Mutations at the interface between an antibody Fv and a tetratricopeptide repeat protein

The binder, an antibody Fv, covers a mostly helical surface of a bacterial tetratricopeptide repeat protein, where glutamates lie alongside aromatic and leucine side chains. All structures and outcomes described here are computed predictions, plausible but not verified by measurement.

Target sequence: MNALKNSKDMAKKTPDMVGELIETGEFYILNQKYSEAVKVLKEARELDDSNPLLHYLYGLALEGTNDFEKAKREFRRALELDPDHTEAREHLDKLVGQ

Starting design: VH: QVQLQQSGAELSKPGASVKMSCKASGYNLFSSVAHWIKQRPGQGLEWIGYIYPYLGSTEYNQNFKDKATLTADKSSSTAYMELSSLTSEDSAVYYCARLELEGSYWGQGTTLTVSS VL: DIQLTQSPSSLAVSAGDNVTMSCKSSQSPPNPSVANLTKAWYQQKPGQSPKLLIYWAHRRYSGVPDRFTGSGSGTDFTLTISRVQVEDLAIYYCHQILSGNTFGGGTKLEIK

The two are predicted to dock like this:
């Protein structure tokens, strides 16, 4: 078999660390475990920070732990990556307007 | 493509146990939450519980704590639900599902018939 | 435990009508910042698995026509279907992911 097939097989064997961390953060947020969510979403951000969902979820987790300055940073980053992210804009506006 | 393929229909007697499966493809079930839902004929959807194998976490609807047991196998990307002490009230279609904030994926359902 | 109460339990309408159905949660969410995040609407046609229509209380899932509108906040949520079509014959369920995951009892929509 050629090198292209072997390359795809190697990619399938490597876990998606960023995707797994984001999904774990989502689980923690849904269970109101915001401190745990902060830890895993911080790790995801360090590995790949290009996903607007990551920044939105990290902002929610930071809000849940009352870290409002970092929450604003993350909601701004979500809006930079996706200017149409209504939920991030709503959260940012509330935090800025207080 | 994310797909959930459930095991085939089951016919059981009262008092027995049954174990049904839900095989995930297009992703590794180990890193995702698997939900189970019951639907009796002509009735609504009733949440049974979830298993999150990555964290070793399970949660059950109180009505199912003594009825259902959820497990998963990492190597086969398969979730399992075992129902014990079967009665006619357990006759239903059982779904496995991946229920996330921005999407959901459902298996085709497994029909369980419990008859004496 | 949280319960979701849907109303009406059923309705029959003509094609082209607008319909509204409601879902009420028995408890306020403990954190209102994530209340809408946990709310979804599902469509189940006869003989099929449920399909996601609306997530985050108001966002349409991919491929869902814009005649389906979700709205609401806190404990009160609505699904509106404008210009109902024959293929909209289904049972509609609200769902909450938070606090043990629960489904509403369903609203059966029939088209004359």
């Amino acid at each position: 078999m050629n090198a292209l097939k072997n390359s795809k097989d190697m990619a399938k064997k490597t876990p998606d660390m960023v995707g797994e961390l984001i999904e774990t953060g989502e689980f923690y947020i849904l269970n109101q475990k915001y401190s745990e969510a902060v830890k895993v979403l911080k790790e995801a951000r360090e590995l790949d920070d290009s996903n607007p969902l990551l920044h939105y979820l990290y902002g929610l987790a930071l809000e849940g732990t009352n870290d409002f300055e970092k929450a604003k940073r993350e909601f701004r980053r979500a809006l930079e990556l996706d200017p149409d992210h209504t939920e991030a804009r709503e959260h940012l506006d509330k935090l800025v307007g207080q | 493509q994310v797909q959930l393929q459930q095991s085939g229909a089951e016919l059981s007697k009262p008092g027995a146990s049954v174990k049904m499966s839900c095989k995930a493809s297009g992703y590794n079930l180990f890193s995702s939450v698997a939900h189970w839902i019951k639907q009796r004929p002509g009735q609504g959807l009733e949440w049974i519980g979830y298993i999150y194998p990555y964290l070793g976490s399970t949660e059950y609807n109180q009505n199912f704590k003594d009825k259902a047991t959820l497990t998963a196998d990492k190597s086969s990307s398969t979730a399992y639900m075992e129902l014990s002490s079967l009665t006619s009230e357990d006759s239903a279609v059982y779904y496995c599902a991946r229920l996330e904030l921005e999407g959901s994926y459902w298996g085709q359902g497994t029909t369980l018939t419990v008859s004496s | 435990d949280i319960q979701l109460t849907q109303s009406p339990s059923s309705l029959a309408v003509s094609a082209g009508d607008n319909v509204t159905m409601s879902c009420k949660s028995s408890q306020s969410p403990p954190n209102p910042s994530v209340a809408n995040l946990t709310k979804a609407w599902y469509q189940q046609k006869p003989g099929q698995s449920p399909k996601l229509l609306i997530y985050w209380a108001h966002r349409r899932y991919s491929g869902v026509p814009d005649r389906f509108t979700g709205s609401g906040s806190g404990t009160d949520f609505t699904l509106t279907i404008s210009r109902v079509q024959v293929e909209d014959l289904a049972i509609y369920y609200c769902h909450q992911i938070l606090s043990g995951n629960t489904f509403g009892g369903g609203t059966k929509l029939e088209i004359k």

Numbering is sequential along each chain. Initially, the heavy-chain loops mainly cover the target from Glu20 to Leu30, while the light-chain loops reach target Leu30, Gln32, Tyr34, Leu53, Tyr56, His85 and Glu87. Each variant is made from, and compared with, the best design so far, called the template.

(1) The mutations are light-chain V34S/L98R, and the predicted hold on the target is far looser. In the template, light-chain Leu98 rests against target Leu30 and Gln32, while light-chain Val34 grazes target Ile29 and Tyr34. The variant cannot be placed reliably. A charge beside a nonpolar patch may be costly, but the two mutations are not separated.

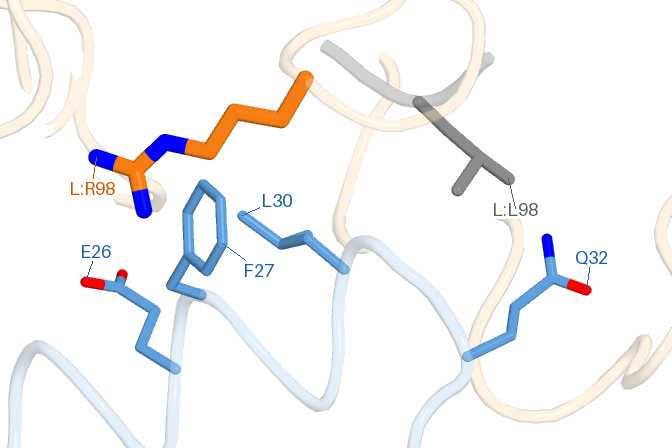
Light-chain L98R with target Glu26, Phe27, Leu30 and Gln32; close-ups show the old side chain in gray, the new in orange and target residues in blue. Only one of the repeated predictions is pictured each time, with dashes for its possible hydrogen bonds; the text goes by what most predictions agree on, which may be fewer bonds.

(2) The heavy-chain R98D/light-chain I97G variant is predicted to associate less readily than the template. Heavy-chain Arg98 forms a salt bridge with target Glu23, and light-chain Ile97 lies against target Leu30. The new pose is uncertain, but aspartate would plausibly repel the glutamate, and glycine has no side chain to cover the leucine.

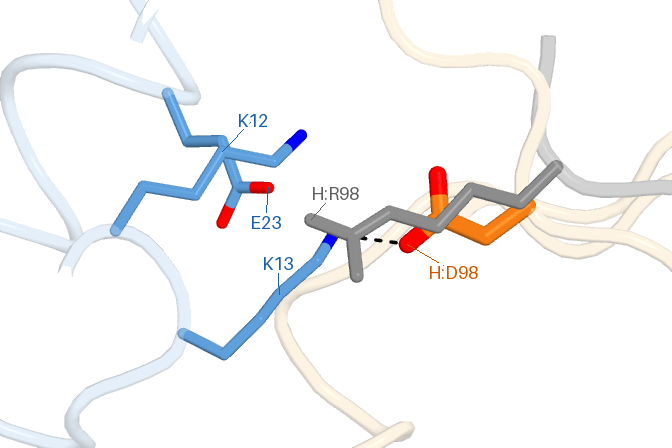
Heavy-chain R98D with target Lys12, Lys13 and Glu23.

(3) Light-chain S99K gives a large gain in predicted affinity and is carried forward. This CDR-L3 serine has no persistent contact, and the lysine only brushes target Gln32. The pose shifts: heavy-chain Tyr52 gains a hydrogen bond to the target Thr24 backbone and heavy-chain Tyr54 meets target Glu20, while packing against target Leu53 is lost. Positive charge may suit this acidic target, but the lysine's own contacts do not explain the gain.

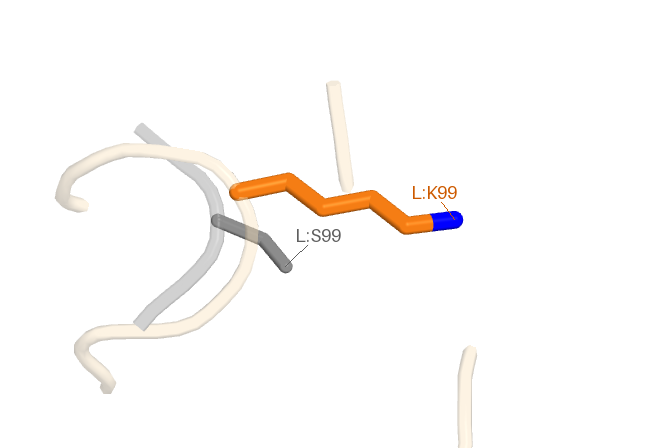
Light-chain S99K, with the old binder laid onto the new pose and no target residue near enough to draw.

(4) Heavy-chain R98H/light-chain P30N seems to hurt predicted binding severely. It replaces the arginine paired with target Glu23 and a proline lying against target Gln32, and no dependable pose emerges. Histidine, shorter and mostly neutral, probably cannot sustain the salt bridge, although losing proline's rigidity could also matter.

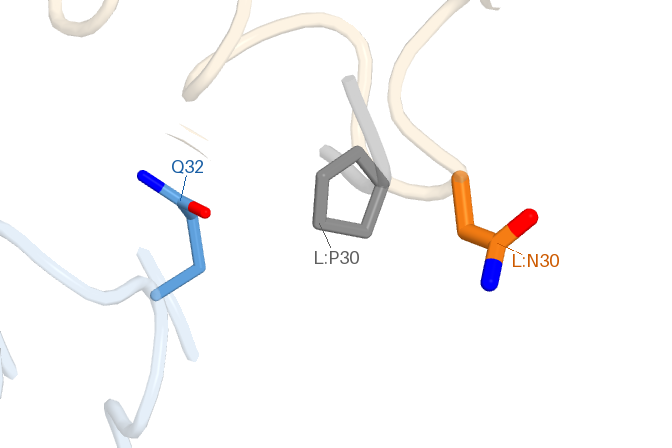
Light-chain P30N with target Gln32, the variant laid onto the template's pose.

(5) With heavy-chain E100R/light-chain S33L, the modelled hold is tighter, and this variant becomes the template. Heavy-chain Glu100, in CDR-H3, sits near the like charge of target Glu26; arginine instead forms salt bridges with both target Glu23 and Glu26. The CDR-L1 mutation trades hydrogen bonds with target Glu63 and Lys94 for packing against target Tyr34 and Glu63, and the pose shifts. Turning repulsion into attraction is a likely contributor, though it is not tested alone.

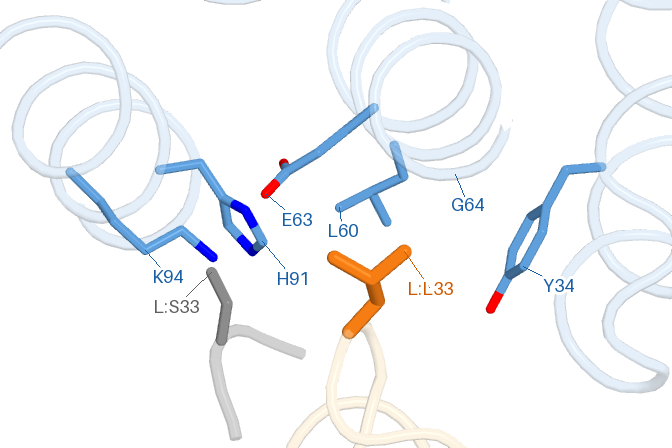
Light-chain S33L with target Tyr34, Glu63 and Lys94, the old binder laid onto the new pose.

(6) The heavy-chain Y52D/Y54L variant is expected to associate less readily. Heavy-chain Tyr52 hydrogen-bonds to target Thr24 and leans on target Phe27, while heavy-chain Tyr54 skims that threonine. In a different pose, the aspartate bonds to target Tyr28 and the leucine just reaches target Leu21, Val40 and Glu43. Exchanging a ring for an acid probably suits this surface poorly.

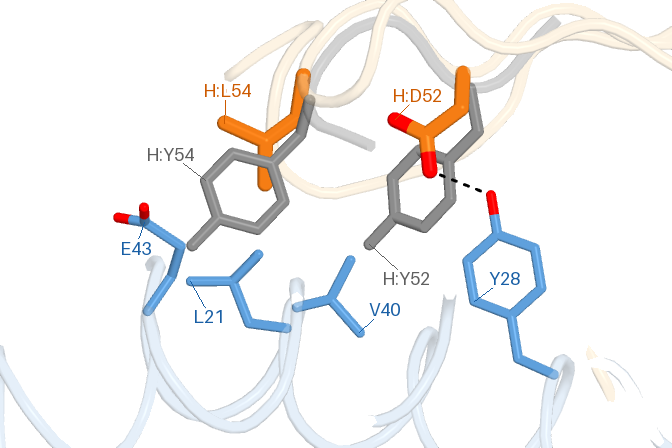
Heavy-chain Y52D/Y54L with target Leu21, Tyr28, Val40 and Glu43, the old binder laid onto the new pose.

(7) Heavy-chain R100A/light-chain L37R brings a large loss of predicted affinity. Alanine gives up the salt bridges to target Glu23 and Glu26. Light-chain Leu37 lies against target Tyr56, whereas its replacement, in a different pose, pairs with target Glu26 and contacts target Leu30. An arginine supplied from this position apparently does not make up for the lost contacts.

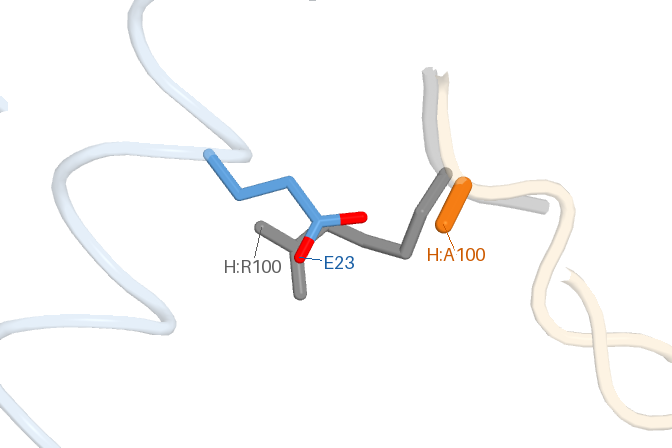
Heavy-chain R100A with target Glu23, the old binder laid onto the new pose.

(8) Heavy-chain Y54K/light-chain I97L appears to help modelled binding, and both mutations are kept. Where the CDR-H2 tyrosine scarcely reaches target Thr24, lysine forms a hydrogen bond to it. The CDR-L3 leucine covers target Leu30, as isoleucine does. The new bond, added positive charge near an acidic helix or a better nonpolar fit could each contribute.

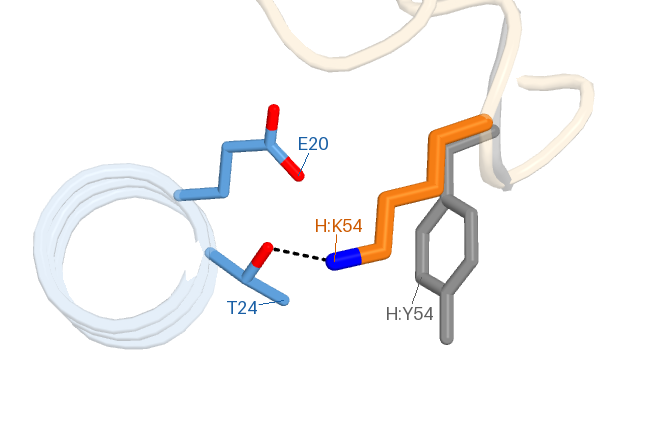
Heavy-chain Y54K with target Glu20 and Thr24.

(9) The mutation is heavy-chain Y52F, and the predicted hold is neither tighter nor looser. The hydrogen bond to target Thr24 disappears, but the ring still contacts target Thr24 and Phe27. The hydroxyl seems dispensable, although a new bond between heavy-chain Asn28 and target Glu20 may compensate.

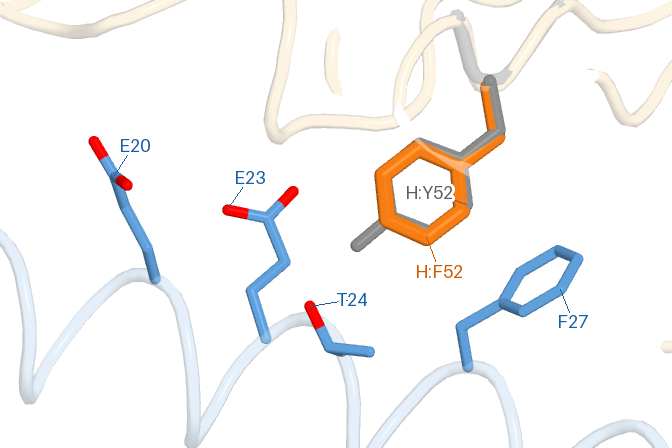
Heavy-chain Y52F with target Glu20, Glu23, Thr24 and Phe27.

(10) The light-chain V34L/H58S variant is computed to associate about as readily as the template. Leucine, like valine, is only marginally in contact near target Ile29, and serine drops the histidine's hydrogen bond to target Glu87. Light-chain Leu33 also exchanges target Tyr34 and Glu63 for His91, suggesting that these contacts are adaptable.

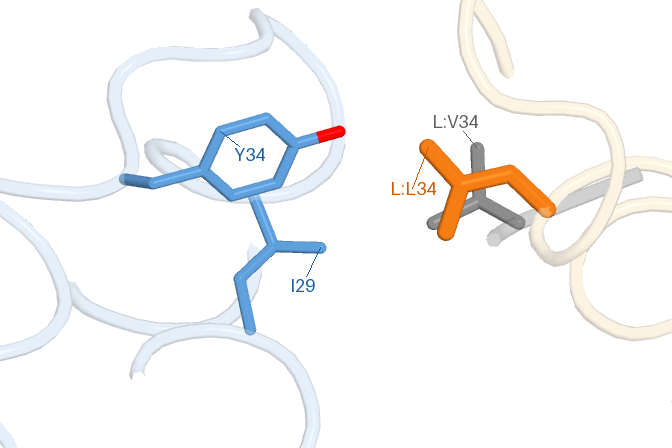
Light-chain V34L with target Ile29 and Tyr34.

(11) Heavy-chain V33Y lowers predicted affinity. Tyrosine keeps the valine's contact with target Phe27 but loses its backbone hydrogen bond to target Glu23. Hydrogen bonds from heavy-chain Lys54 to target Thr24 and from heavy-chain Leu101 to target Glu26 also vanish, suggesting that the bulkier ring displaces neighboring loops.

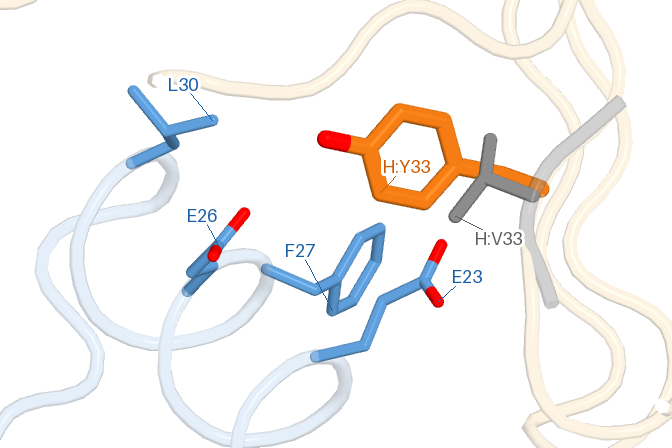
Heavy-chain V33Y with target Glu23, Glu26, Phe27 and Leu30.

(12) Heavy-chain R100E/light-chain L33S seems to harm computed binding. It reverses the mutations of variant 5: salt bridges with target Glu23 and Glu26 give way to a like charge near Glu23, and the light-chain residue leaves target Tyr34 and Glu63 for His91. This fits the electrostatic reading, though again both positions change together.

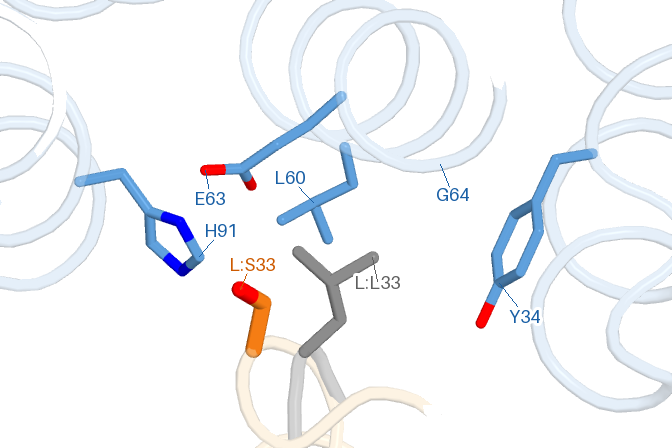
Light-chain L33S with target Tyr34, Glu63 and His91.

(13) Heavy-chain S31A leaves the predicted hold essentially unchanged. Alanine still rests against target Glu20 but lacks the serine's hydrogen bond to it. Heavy-chain Asn28 now bonds to that glutamate, so one donor may stand in for another.

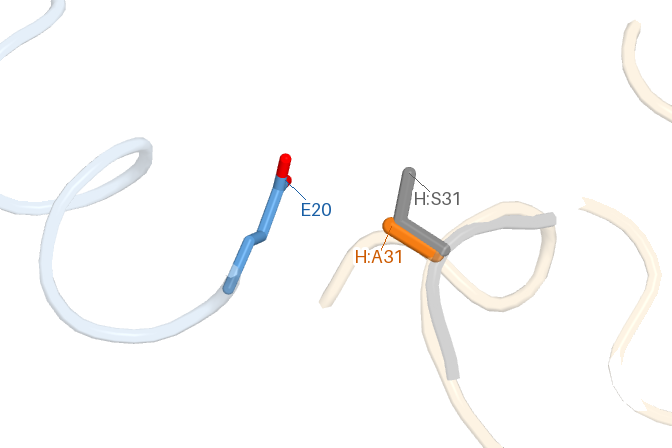
Heavy-chain S31A with target Glu20.

(14) The heavy-chain S31Y/light-chain L33V variant is predicted to associate about as readily as the template. Tyrosine retains contact with target Glu20 without the hydrogen bond, and valine meets target Leu60 instead of Tyr34 and Glu63. Both sites appear tolerant of size changes, unless opposing effects cancel.

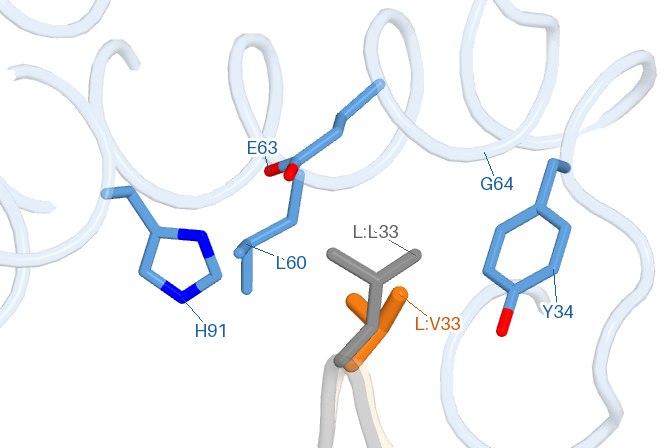
Light-chain L33V with target Tyr34, Leu60 and Glu63.

(15) Heavy-chain S32G/light-chain T38S yields near parity in predicted affinity. Glycine loses the serine's hydrogen bond to target Glu23, while the light-chain residue stays at the fringe of target Leu30. The arginines paired with that glutamate may make the bond redundant.

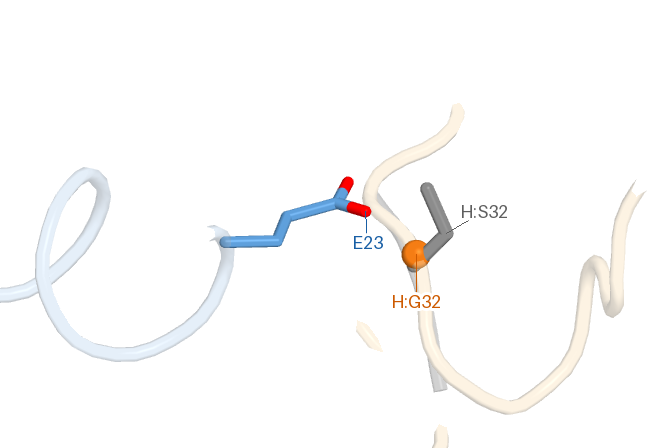
Heavy-chain S32G with target Glu23.

(16) Heavy-chain L101R/E102D appears to weaken modelled binding. Heavy-chain Leu101 covers target Glu26 and Leu30 and makes a backbone hydrogen bond to the former; arginine contacts target Leu53 instead. The shorter aspartate loses the glutamate's contact with target Leu53 and finds no lasting partner. Added positive charge apparently does not offset the lost CDR-H3 fit.

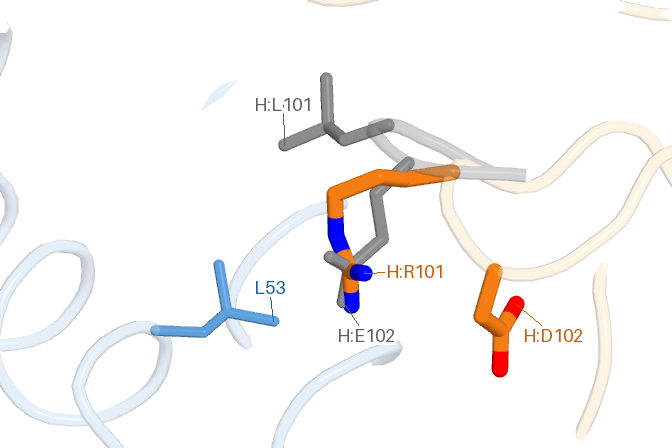
Heavy-chain L101R/E102D with target Leu53, the old binder laid onto the new pose.

(17) With heavy-chain S32N/light-chain W56F, the predicted hold is looser. The CDR-L2 tryptophan spans target Leu53, Tyr56, His85 and Glu87, whereas phenylalanine keeps only the last. Light-chain Arg59 switches its salt bridge from target Glu87 to Asp82, and the asparagine touches target Glu23 without the serine's hydrogen bond. Since variant 15 tolerates losing that bond, the smaller ring is the likelier cause.

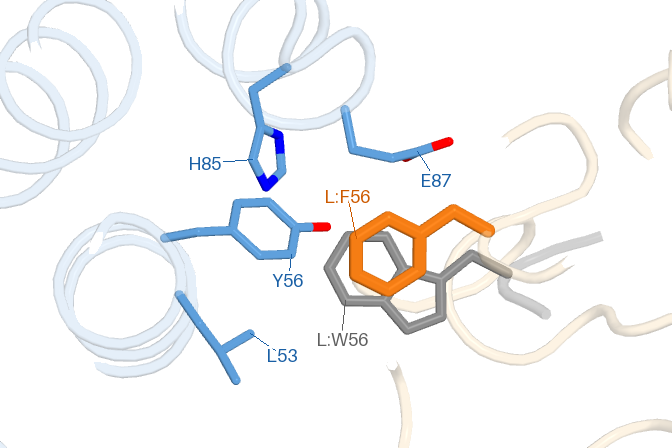
Light-chain W56F with target Leu53, Tyr56, His85 and Glu87.

(18) The heavy-chain N28Y variant is expected to associate about as readily as the template. Both side chains make only glancing contact with target Glu20, consistent with a peripheral position.

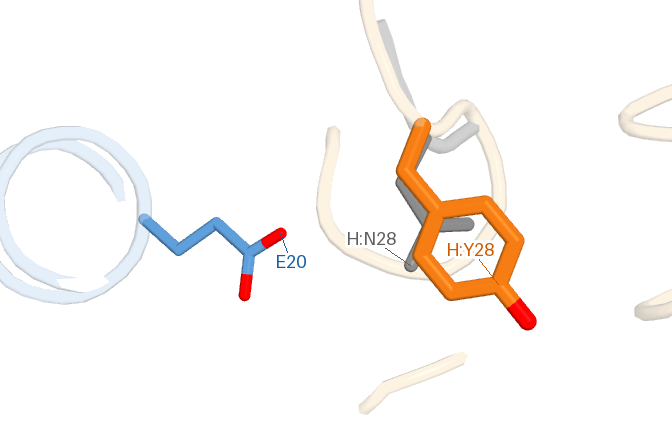
Heavy-chain N28Y with target Glu20.

The best design overall is variant 8, carrying heavy-chain Y54K/E100R and light-chain S33L/I97L/S99K. It is predicted to bind far better than the starting design, and its interface is modelled with confidence.

Final design: VH: QVQLQQSGAELSKPGASVKMSCKASGYNLFSSVAHWIKQRPGQGLEWIGYIYPKLGSTEYNQNFKDKATLTADKSSSTAYMELSSLTSEDSAVYYCARLRLEGSYWGQGTTLTVSS VL: DIQLTQSPSSLAVSAGDNVTMSCKSSQSPPNPLVANLTKAWYQQKPGQSPKLLIYWAHRRYSGVPDRFTGSGSGTDFTLTISRVQVEDLAIYYCHQLLKGNTFGGGTKLEIK

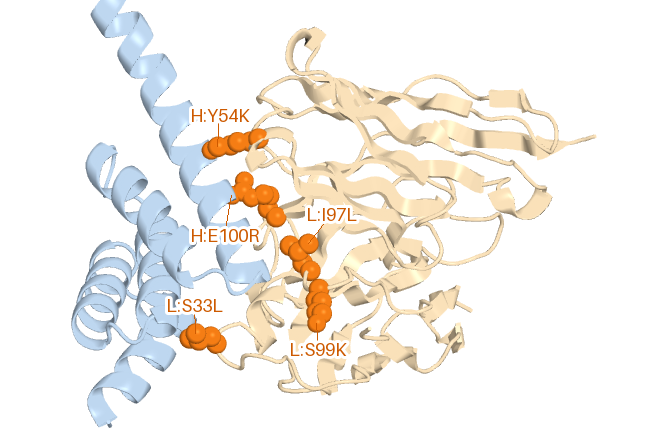
The final complex, with the target pale blue, the binder pale orange and side chains that differ from the start as orange spheres.

The predictions favor a binder that meets the target's glutamates with positive charge while covering the nonpolar residues beside them. Heavy-chain Arg98 and Arg100 supply salt bridges at target Glu23 and Glu26. Compact heavy-chain Val33 and an aromatic ring at heavy-chain position 52 suit target Phe27. Aliphatic side chains at heavy-chain position 101 and light-chain positions 97 and 98 cover target Leu30, and the broad ring of light-chain Trp56 spans the patch around target Tyr56. Lysine is favored at light-chain position 99, despite little direct contact, and possibly at heavy-chain position 54. Many of these preferences are inferred from paired mutations.

Heavy-chain positions 28 and 31 appear permissive, and several individual hydrogen bonds seem expendable. The predictions disfavor acids facing the glutamate-rich helix, a bulky ring at heavy-chain position 33, a smaller ring at light-chain position 56, and arginine in place of the leucines that pack against the target.